Tuning an antibody Fv against N-(5'-phosphoribosyl)anthranilate isomerase

The target is N-(5'-phosphoribosyl)anthranilate isomerase from Rhodobacterales, or possibly one domain of it. The site is largely helical, with adjoining loops, and mixes hydrophobic, polar and charged side chains.

Target sequence: MTQTLKLLPPDLWFNQLFATKSAQRGGVVRRAVRDVERVMGRAQFEAMIKERGFQAIENGEQYIVLCNQRPVRLIR

Starting antibody Fv: VH: EVQLQESGAELVRPGTSVKMSCKAAGYTFTDYRIGWVKQRPGHGLEWIGDIGTYFGFKNYNEKFKGKATLTADTSSSTAYMQLSSLTSEDSALYYCARGLGDGPRVYDYWGQGTLVTVSA VL: DIVMTQSPASLSASVGETVTITCRASENIFKQLTWYQQKQGKSPQLLVYNANKLAEGVPSRFSGSGSGTQFSLKINSLQPEDFGSYYCQHNVGNLVTFGTGTKLEIK

Antibody residues carry H: for the heavy chain or L: for the light, and residues without a prefix belong to the target. Numbering is sequential along each chain. All structures and effects on binding are computed from a model's assessment of the interface, not measured.

At the start, H:Phe55 and H:Phe57 of CDR-H2 lie against the target helix bearing Met48 and Glu51, while H:Arg33 hydrogen-bonds to the Glu51 backbone. CDR-H3 reaches Lys50 and Gln69, and the light chain meets Phe54, Gln69 and Arg70. Each design is built from the running best, initially this Fv, and compared with it.

The first design puts aspartate in place of L:Asn94, a CDR-L3 residue resting on Phe54. Predicted affinity rises, and this becomes the running best. The aspartate keeps the Phe54 contact and adds a salt bridge to Arg52. The likely benefit is a complementary charge with almost no change of shape.

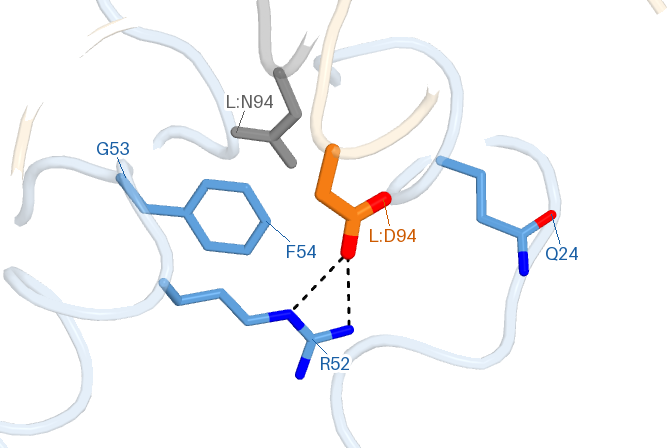
Aspartate in place of L:Asn94, with the old side chain gray, the new one orange, and target residues Gln24, Arg52, Gly53 and Phe54 blue. In every panel, a dashed line is a polar contact in that particular model; the discussion ignores those that don't recur across predictions.

Next comes aspartate in place of H:Gly101, which grazes Lys50, Glu51 and Gly53 from CDR-H3. Predicted affinity falls sharply, and glycine stays. The model finds no reliable binding arrangement, so there are no new contacts to interpret. Repulsion from nearby Glu51 is one possible cause.

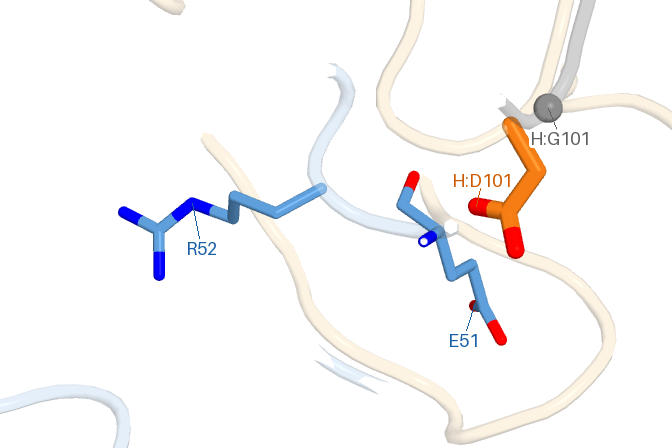
Aspartate in place of H:Gly101, overlaid on the earlier design's pose, with Glu51 and Arg52.

In CDR-L1, tryptophan is tried in place of L:Phe30, which lies against Arg70. Predicted affinity is about the same, and the swap is not kept. Tryptophan also rests on Arg70, suggesting that the smaller ring already supplies the useful surface.

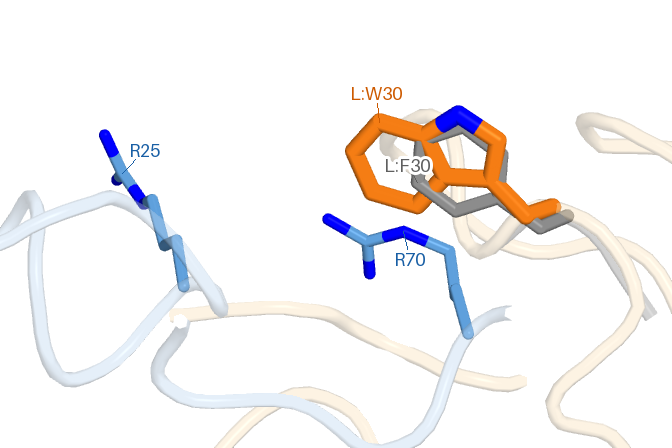
Tryptophan in place of L:Phe30, with Arg25 and Arg70.

Another design has glycine in place of L:Asp94, the partner of Arg52 and Phe54. The calculation strongly disfavors it, so aspartate remains. The complex can no longer be placed with confidence. Glycine has no side chain to offer either target residue, and it may also loosen the loop.

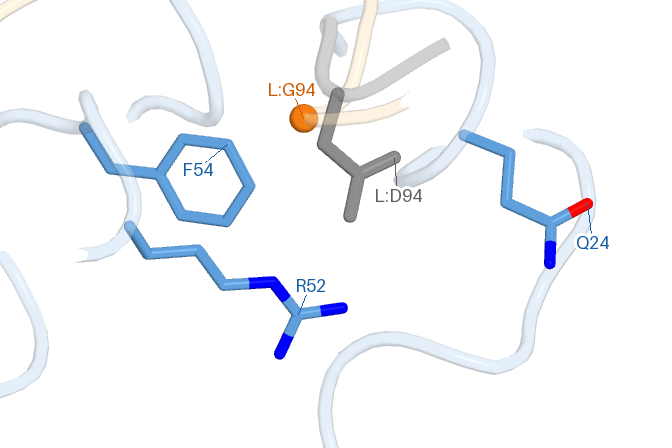
Glycine in place of L:Asp94, with Gln24, Arg52 and Phe54.

In CDR-H2, methionine goes in place of H:Phe57, whose ring now touches Phe14, Asn15 and Met48. Predicted affinity is much higher, giving a new running best. Methionine lies against Asp11 and Met48. These contacts alone do not explain so large a gain, but a flexible hydrophobic chain may fit between the helices more easily than a rigid ring.

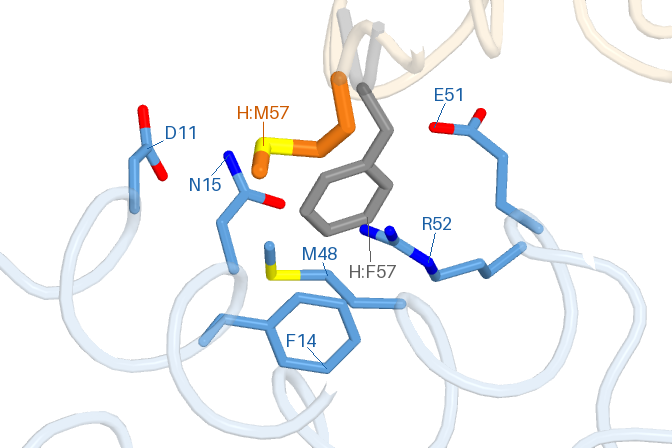
Methionine in place of H:Phe57, with Asp11, Phe14, Asn15, Met48, Glu51 and Arg52.

The next design combines glutamate in place of H:Phe55 with methionine in place of H:Arg105. The phenylalanine covers Gln44, Ala47, Met48 and Glu51, and the CDR-H3 arginine hydrogen-bonds to the Arg52 backbone. Predicted affinity is far lower, and both swaps are dropped. No dependable pose emerges. An acid beside Glu51 and the loss of the arginine's bond are both plausible causes, and their effects cannot be separated here.

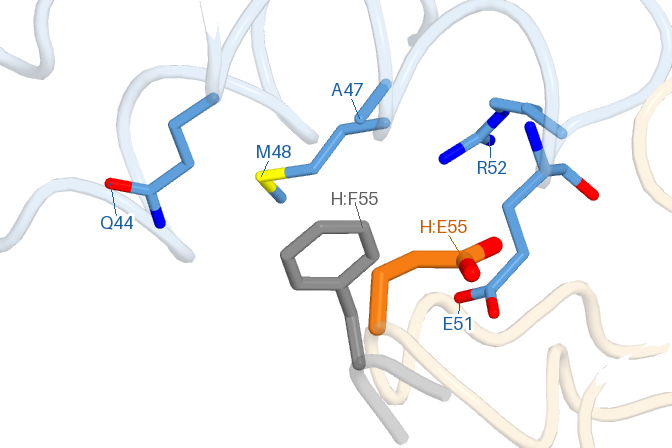
Glutamate in place of H:Phe55, overlaid on the earlier design's pose, with Gln44, Ala47, Met48, Glu51 and Arg52.

Phenylalanine is then put in place of L:Asp94, which still pairs with Arg52 and touches Phe54. Predicted affinity falls, and aspartate is retained. The ring reaches Phe18, Ala23, Gln24 and Phe54 but cannot form the salt bridge. Broader packing apparently does not make up for the lost charge pair.

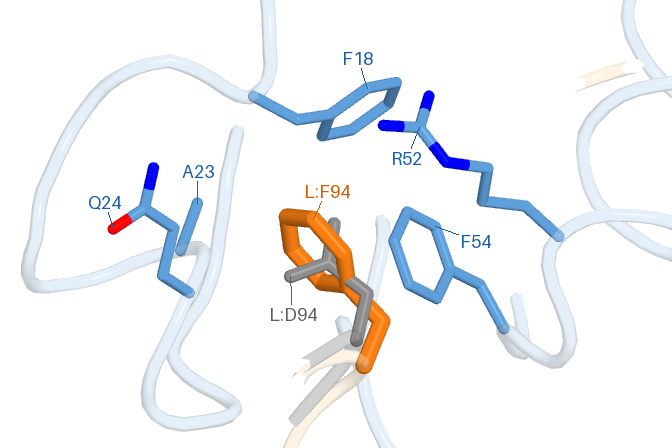
Phenylalanine in place of L:Asp94, with Phe18, Ala23, Gln24, Arg52 and Phe54.

Leucine in place of H:Phe55 changes the side chain that covers Gln44, Ala47, Met48 and Glu51. Predicted affinity holds about level, and the running best stands. Leucine gives up Gln44 but keeps the other contacts, including a backbone hydrogen bond to Glu51. Hydrophobic bulk seems to suffice here without an aromatic ring.

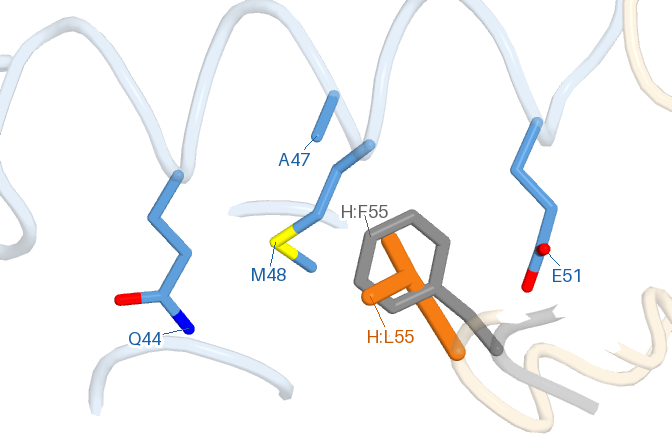
Leucine in place of H:Phe55, with Gln44, Ala47, Met48 and Glu51.

A paired design has lysine in place of H:Gly52 in CDR-H2 and glycine in place of H:Asp102 in CDR-H3. The old residues only brush Glu51 and Gln69, respectively. Predicted affinity falls steeply, and neither swap is kept. The model cannot settle on a pose. Lysine may crowd a tight space, or the new glycine may make CDR-H3 too mobile, but neither can be singled out.

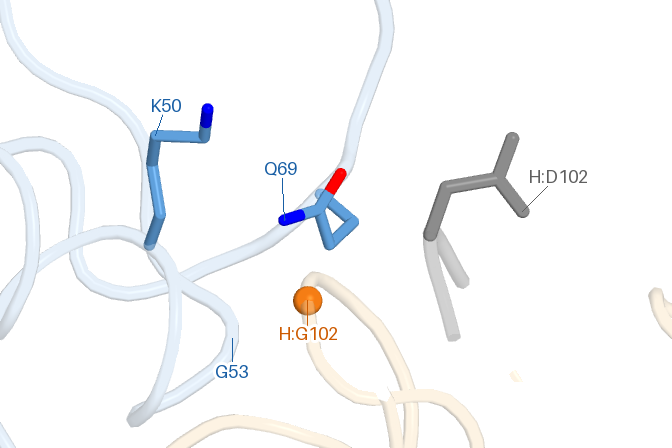
Glycine in place of H:Asp102, overlaid on the earlier design's pose, with Lys50, Gly53 and Gln69.

Isoleucine in place of H:Asn59 in CDR-H2 comes together with lysine in place of H:Gly101. The asparagine just reaches Arg52, while the glycine now has no consistent target contact. The pair is favored by the calculation, and both swaps enter the running best. Isoleucine lies against Arg52, lysine finds no steady partner, and L:Gln32 loses its hold on Arg70. Packing along the arginine's hydrocarbon stem could explain the gain, although an indirect contribution from lysine cannot be excluded.

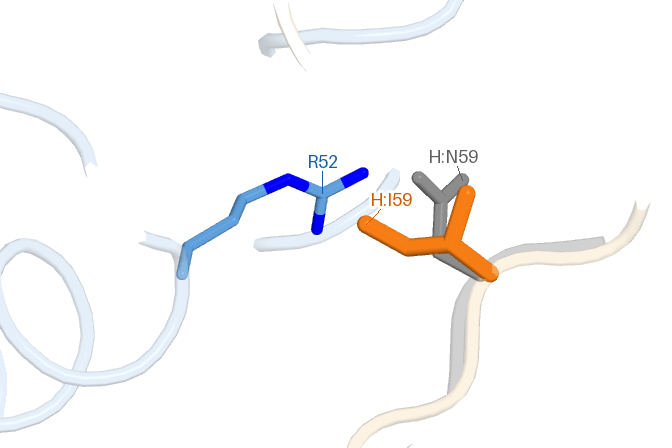
Isoleucine in place of H:Asn59, with Arg52.

In CDR-L3, leucine goes in place of L:Val92, which touches Arg25. Predicted affinity hardly moves, so valine stays. Leucine meets the same arginine, and its extra length appears to add little.

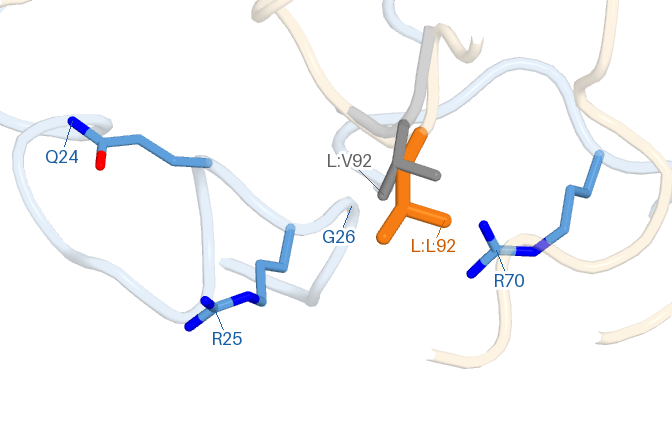
Leucine in place of L:Val92, with Gln24, Arg25, Gly26 and Arg70.

Arginine is tried in place of H:Phe55, still seated on Gln44, Ala47, Met48 and Glu51. Predicted affinity is lower, and the swap is discarded. Arginine keeps Ala47, Glu51 and the backbone hydrogen bond, but loses Gln44 and Met48 and forms no salt bridge. Since leucine gives up Gln44 without evident cost, the likelier problem is the lost Met48 contact or a charge on this hydrophobic patch.

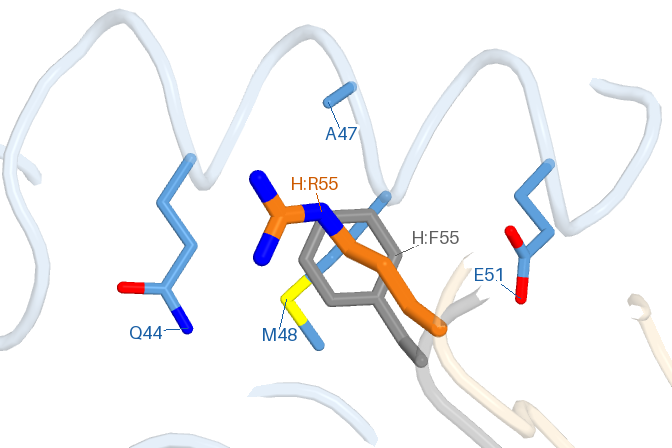
Arginine in place of H:Phe55, with Gln44, Ala47, Met48 and Glu51.

In CDR-L1, glutamate goes in place of L:Gln32, by now only in glancing contact with Arg70. Predicted affinity rises, and the swap is carried forward. Glutamate rests against Arg70 and forms a salt bridge with it. As at L:94, turning an amide into a similarly shaped acid probably helps because an arginine is already within reach.

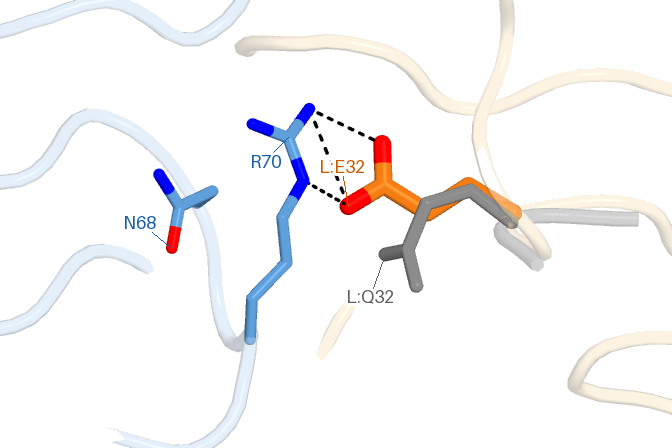
Glutamate in place of L:Gln32, with Asn68 and Arg70.

The following design has asparagine in place of L:Gly93, where CDR-L3 skims Ala23, Gln24, Gly26, Phe54 and Cys67. It is strongly disfavored by the calculation and set aside. Asparagine touches Arg25, but H:Ile59 and H:Arg105 lose their contacts with Arg52, and H:Asp102 loses its backbone bond to Gln69. A side chain in this confined spot seems to shift the whole antibody.

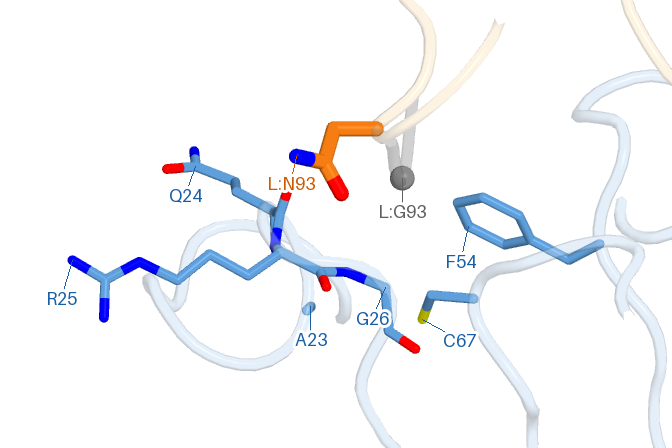
Asparagine in place of L:Gly93, with Ala23, Gln24, Arg25, Gly26, Phe54 and Cys67.

Tyrosine in place of H:Phe55 is next paired with glutamate in place of H:Asp102. The phenylalanine occupies its patch around Met48, while the aspartate touches Lys50 and makes a backbone hydrogen bond to Gln69. Predicted affinity is essentially unchanged, and neither swap is adopted. Both new residues reproduce the old contacts, as might be expected of conservative changes.

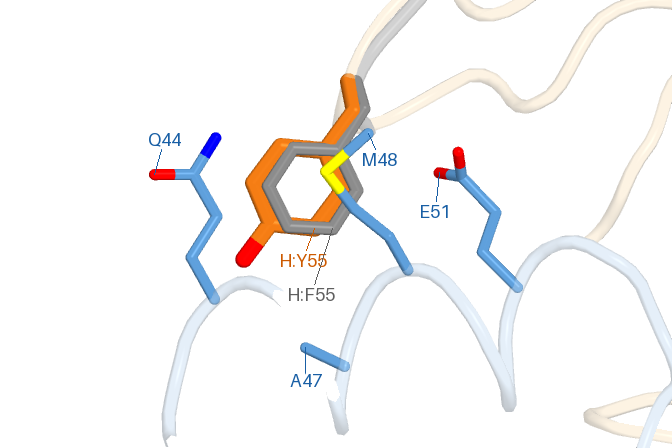
Tyrosine in place of H:Phe55, with Gln44, Ala47, Met48 and Glu51.

In CDR-H3, isoleucine goes in place of H:Pro104, which leans on Gln69. Predicted affinity stays much the same, so proline remains. Isoleucine also meets Gln69, suggesting that the proline ring is not essential. A salt bridge appears between H:Asp102 and Lys50 without a clear net benefit.

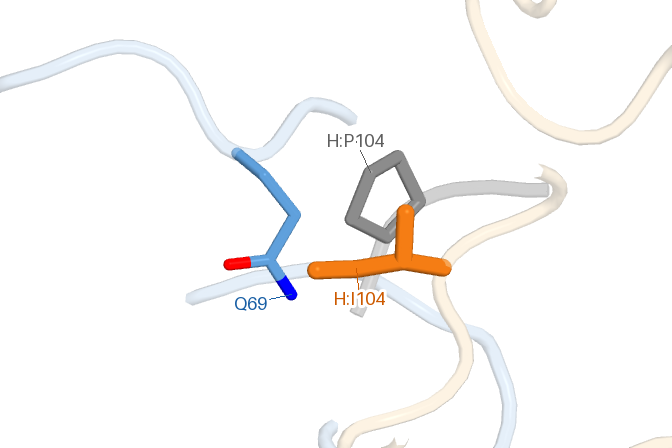
Isoleucine in place of H:Pro104, with Gln69.

Aspartate is then put in place of H:Arg105, the hydrogen-bond partner of the Arg52 backbone. Predicted affinity is much lower, and arginine is retained. Aspartate makes no lasting target contact, and framework residue L:Ile2 parts from Arg25. The short acid cannot donate a hydrogen bond to a backbone carbonyl, which probably contributes, as may the reversed charge.

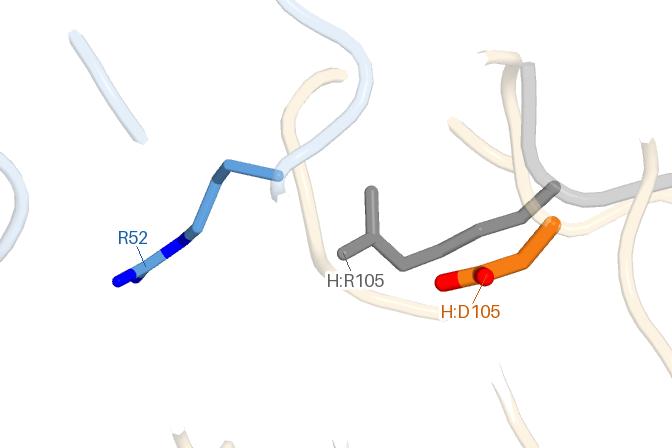
Aspartate in place of H:Arg105, with Arg52.

Leucine is tried in place of H:Asp102, which touches Lys50 and bonds through its backbone to Gln69. Predicted affinity shows no real change, and the running best stands. Leucine preserves both interactions, so the negative charge appears dispensable here.

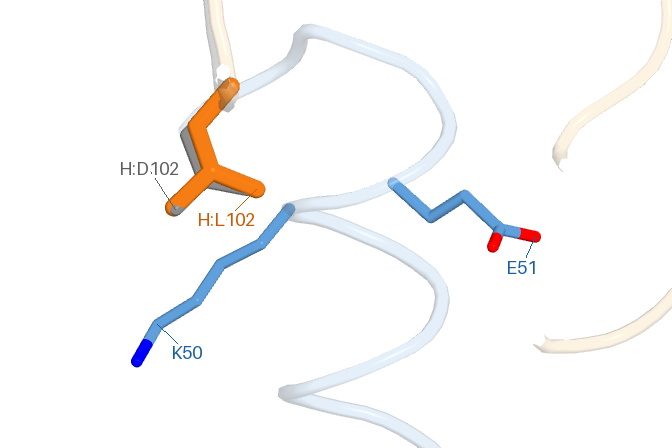
Leucine in place of H:Asp102, with Lys50 and Glu51.

The best design overall carries H:Met57, H:Ile59, H:Lys101, L:Glu32 and L:Asp94. Its predicted affinity is much higher than that of the starting Fv, and its interface is modelled with confidence.

Final sequence: VH: EVQLQESGAELVRPGTSVKMSCKAAGYTFTDYRIGWVKQRPGHGLEWIGDIGTYFGMKIYNEKFKGKATLTADTSSSTAYMQLSSLTSEDSALYYCARGLKDGPRVYDYWGQGTLVTVSA VL: DIVMTQSPASLSASVGETVTITCRASENIFKELTWYQQKQGKSPQLLVYNANKLAEGVPSRFSGSGSGTQFSLKINSLQPEDFGSYYCQHNVGDLVTFGTGTKLEIK

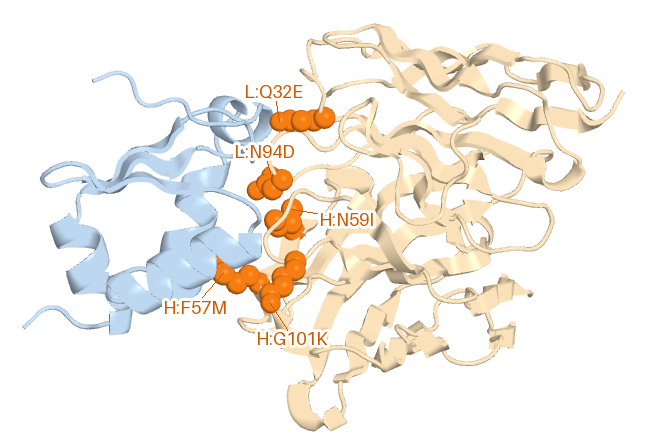
The whole final complex, with the target pale blue, the antibody pale orange, and side chains that differ from the start as orange spheres.

Against this target, the predictions favor light-chain acids facing the site's arginines: L:Asp94 with Arg52 and L:Glu32 with Arg70. L:Glu27 likewise pairs with Arg25 in the final model, though no swap tests it. On the heavy chain they favor hydrophobic side chains around Met48. Phenylalanine, leucine or apparently tyrosine serves at H:55, while H:57 does much better with methionine than phenylalanine, ending against Phe14, Asn15 and Met48. H:Ile59, resting on Arg52, and H:Lys101 are supported only as a pair. The predictions also favor keeping H:Arg105 bonded to the target backbone, a role shared by the untested H:Arg33, and keeping glycine at L:93.

The calculation disfavors aspartate at H:101 or H:105, arginine at H:55, asparagine at L:93, and glycine or phenylalanine at L:94. Glutamate at H:55 with methionine at H:105, and lysine at H:52 with glycine at H:102, are disfavored as pairs. L:30, L:92, H:102 and H:104 accept swaps that preserve their contacts, with little change in predicted affinity.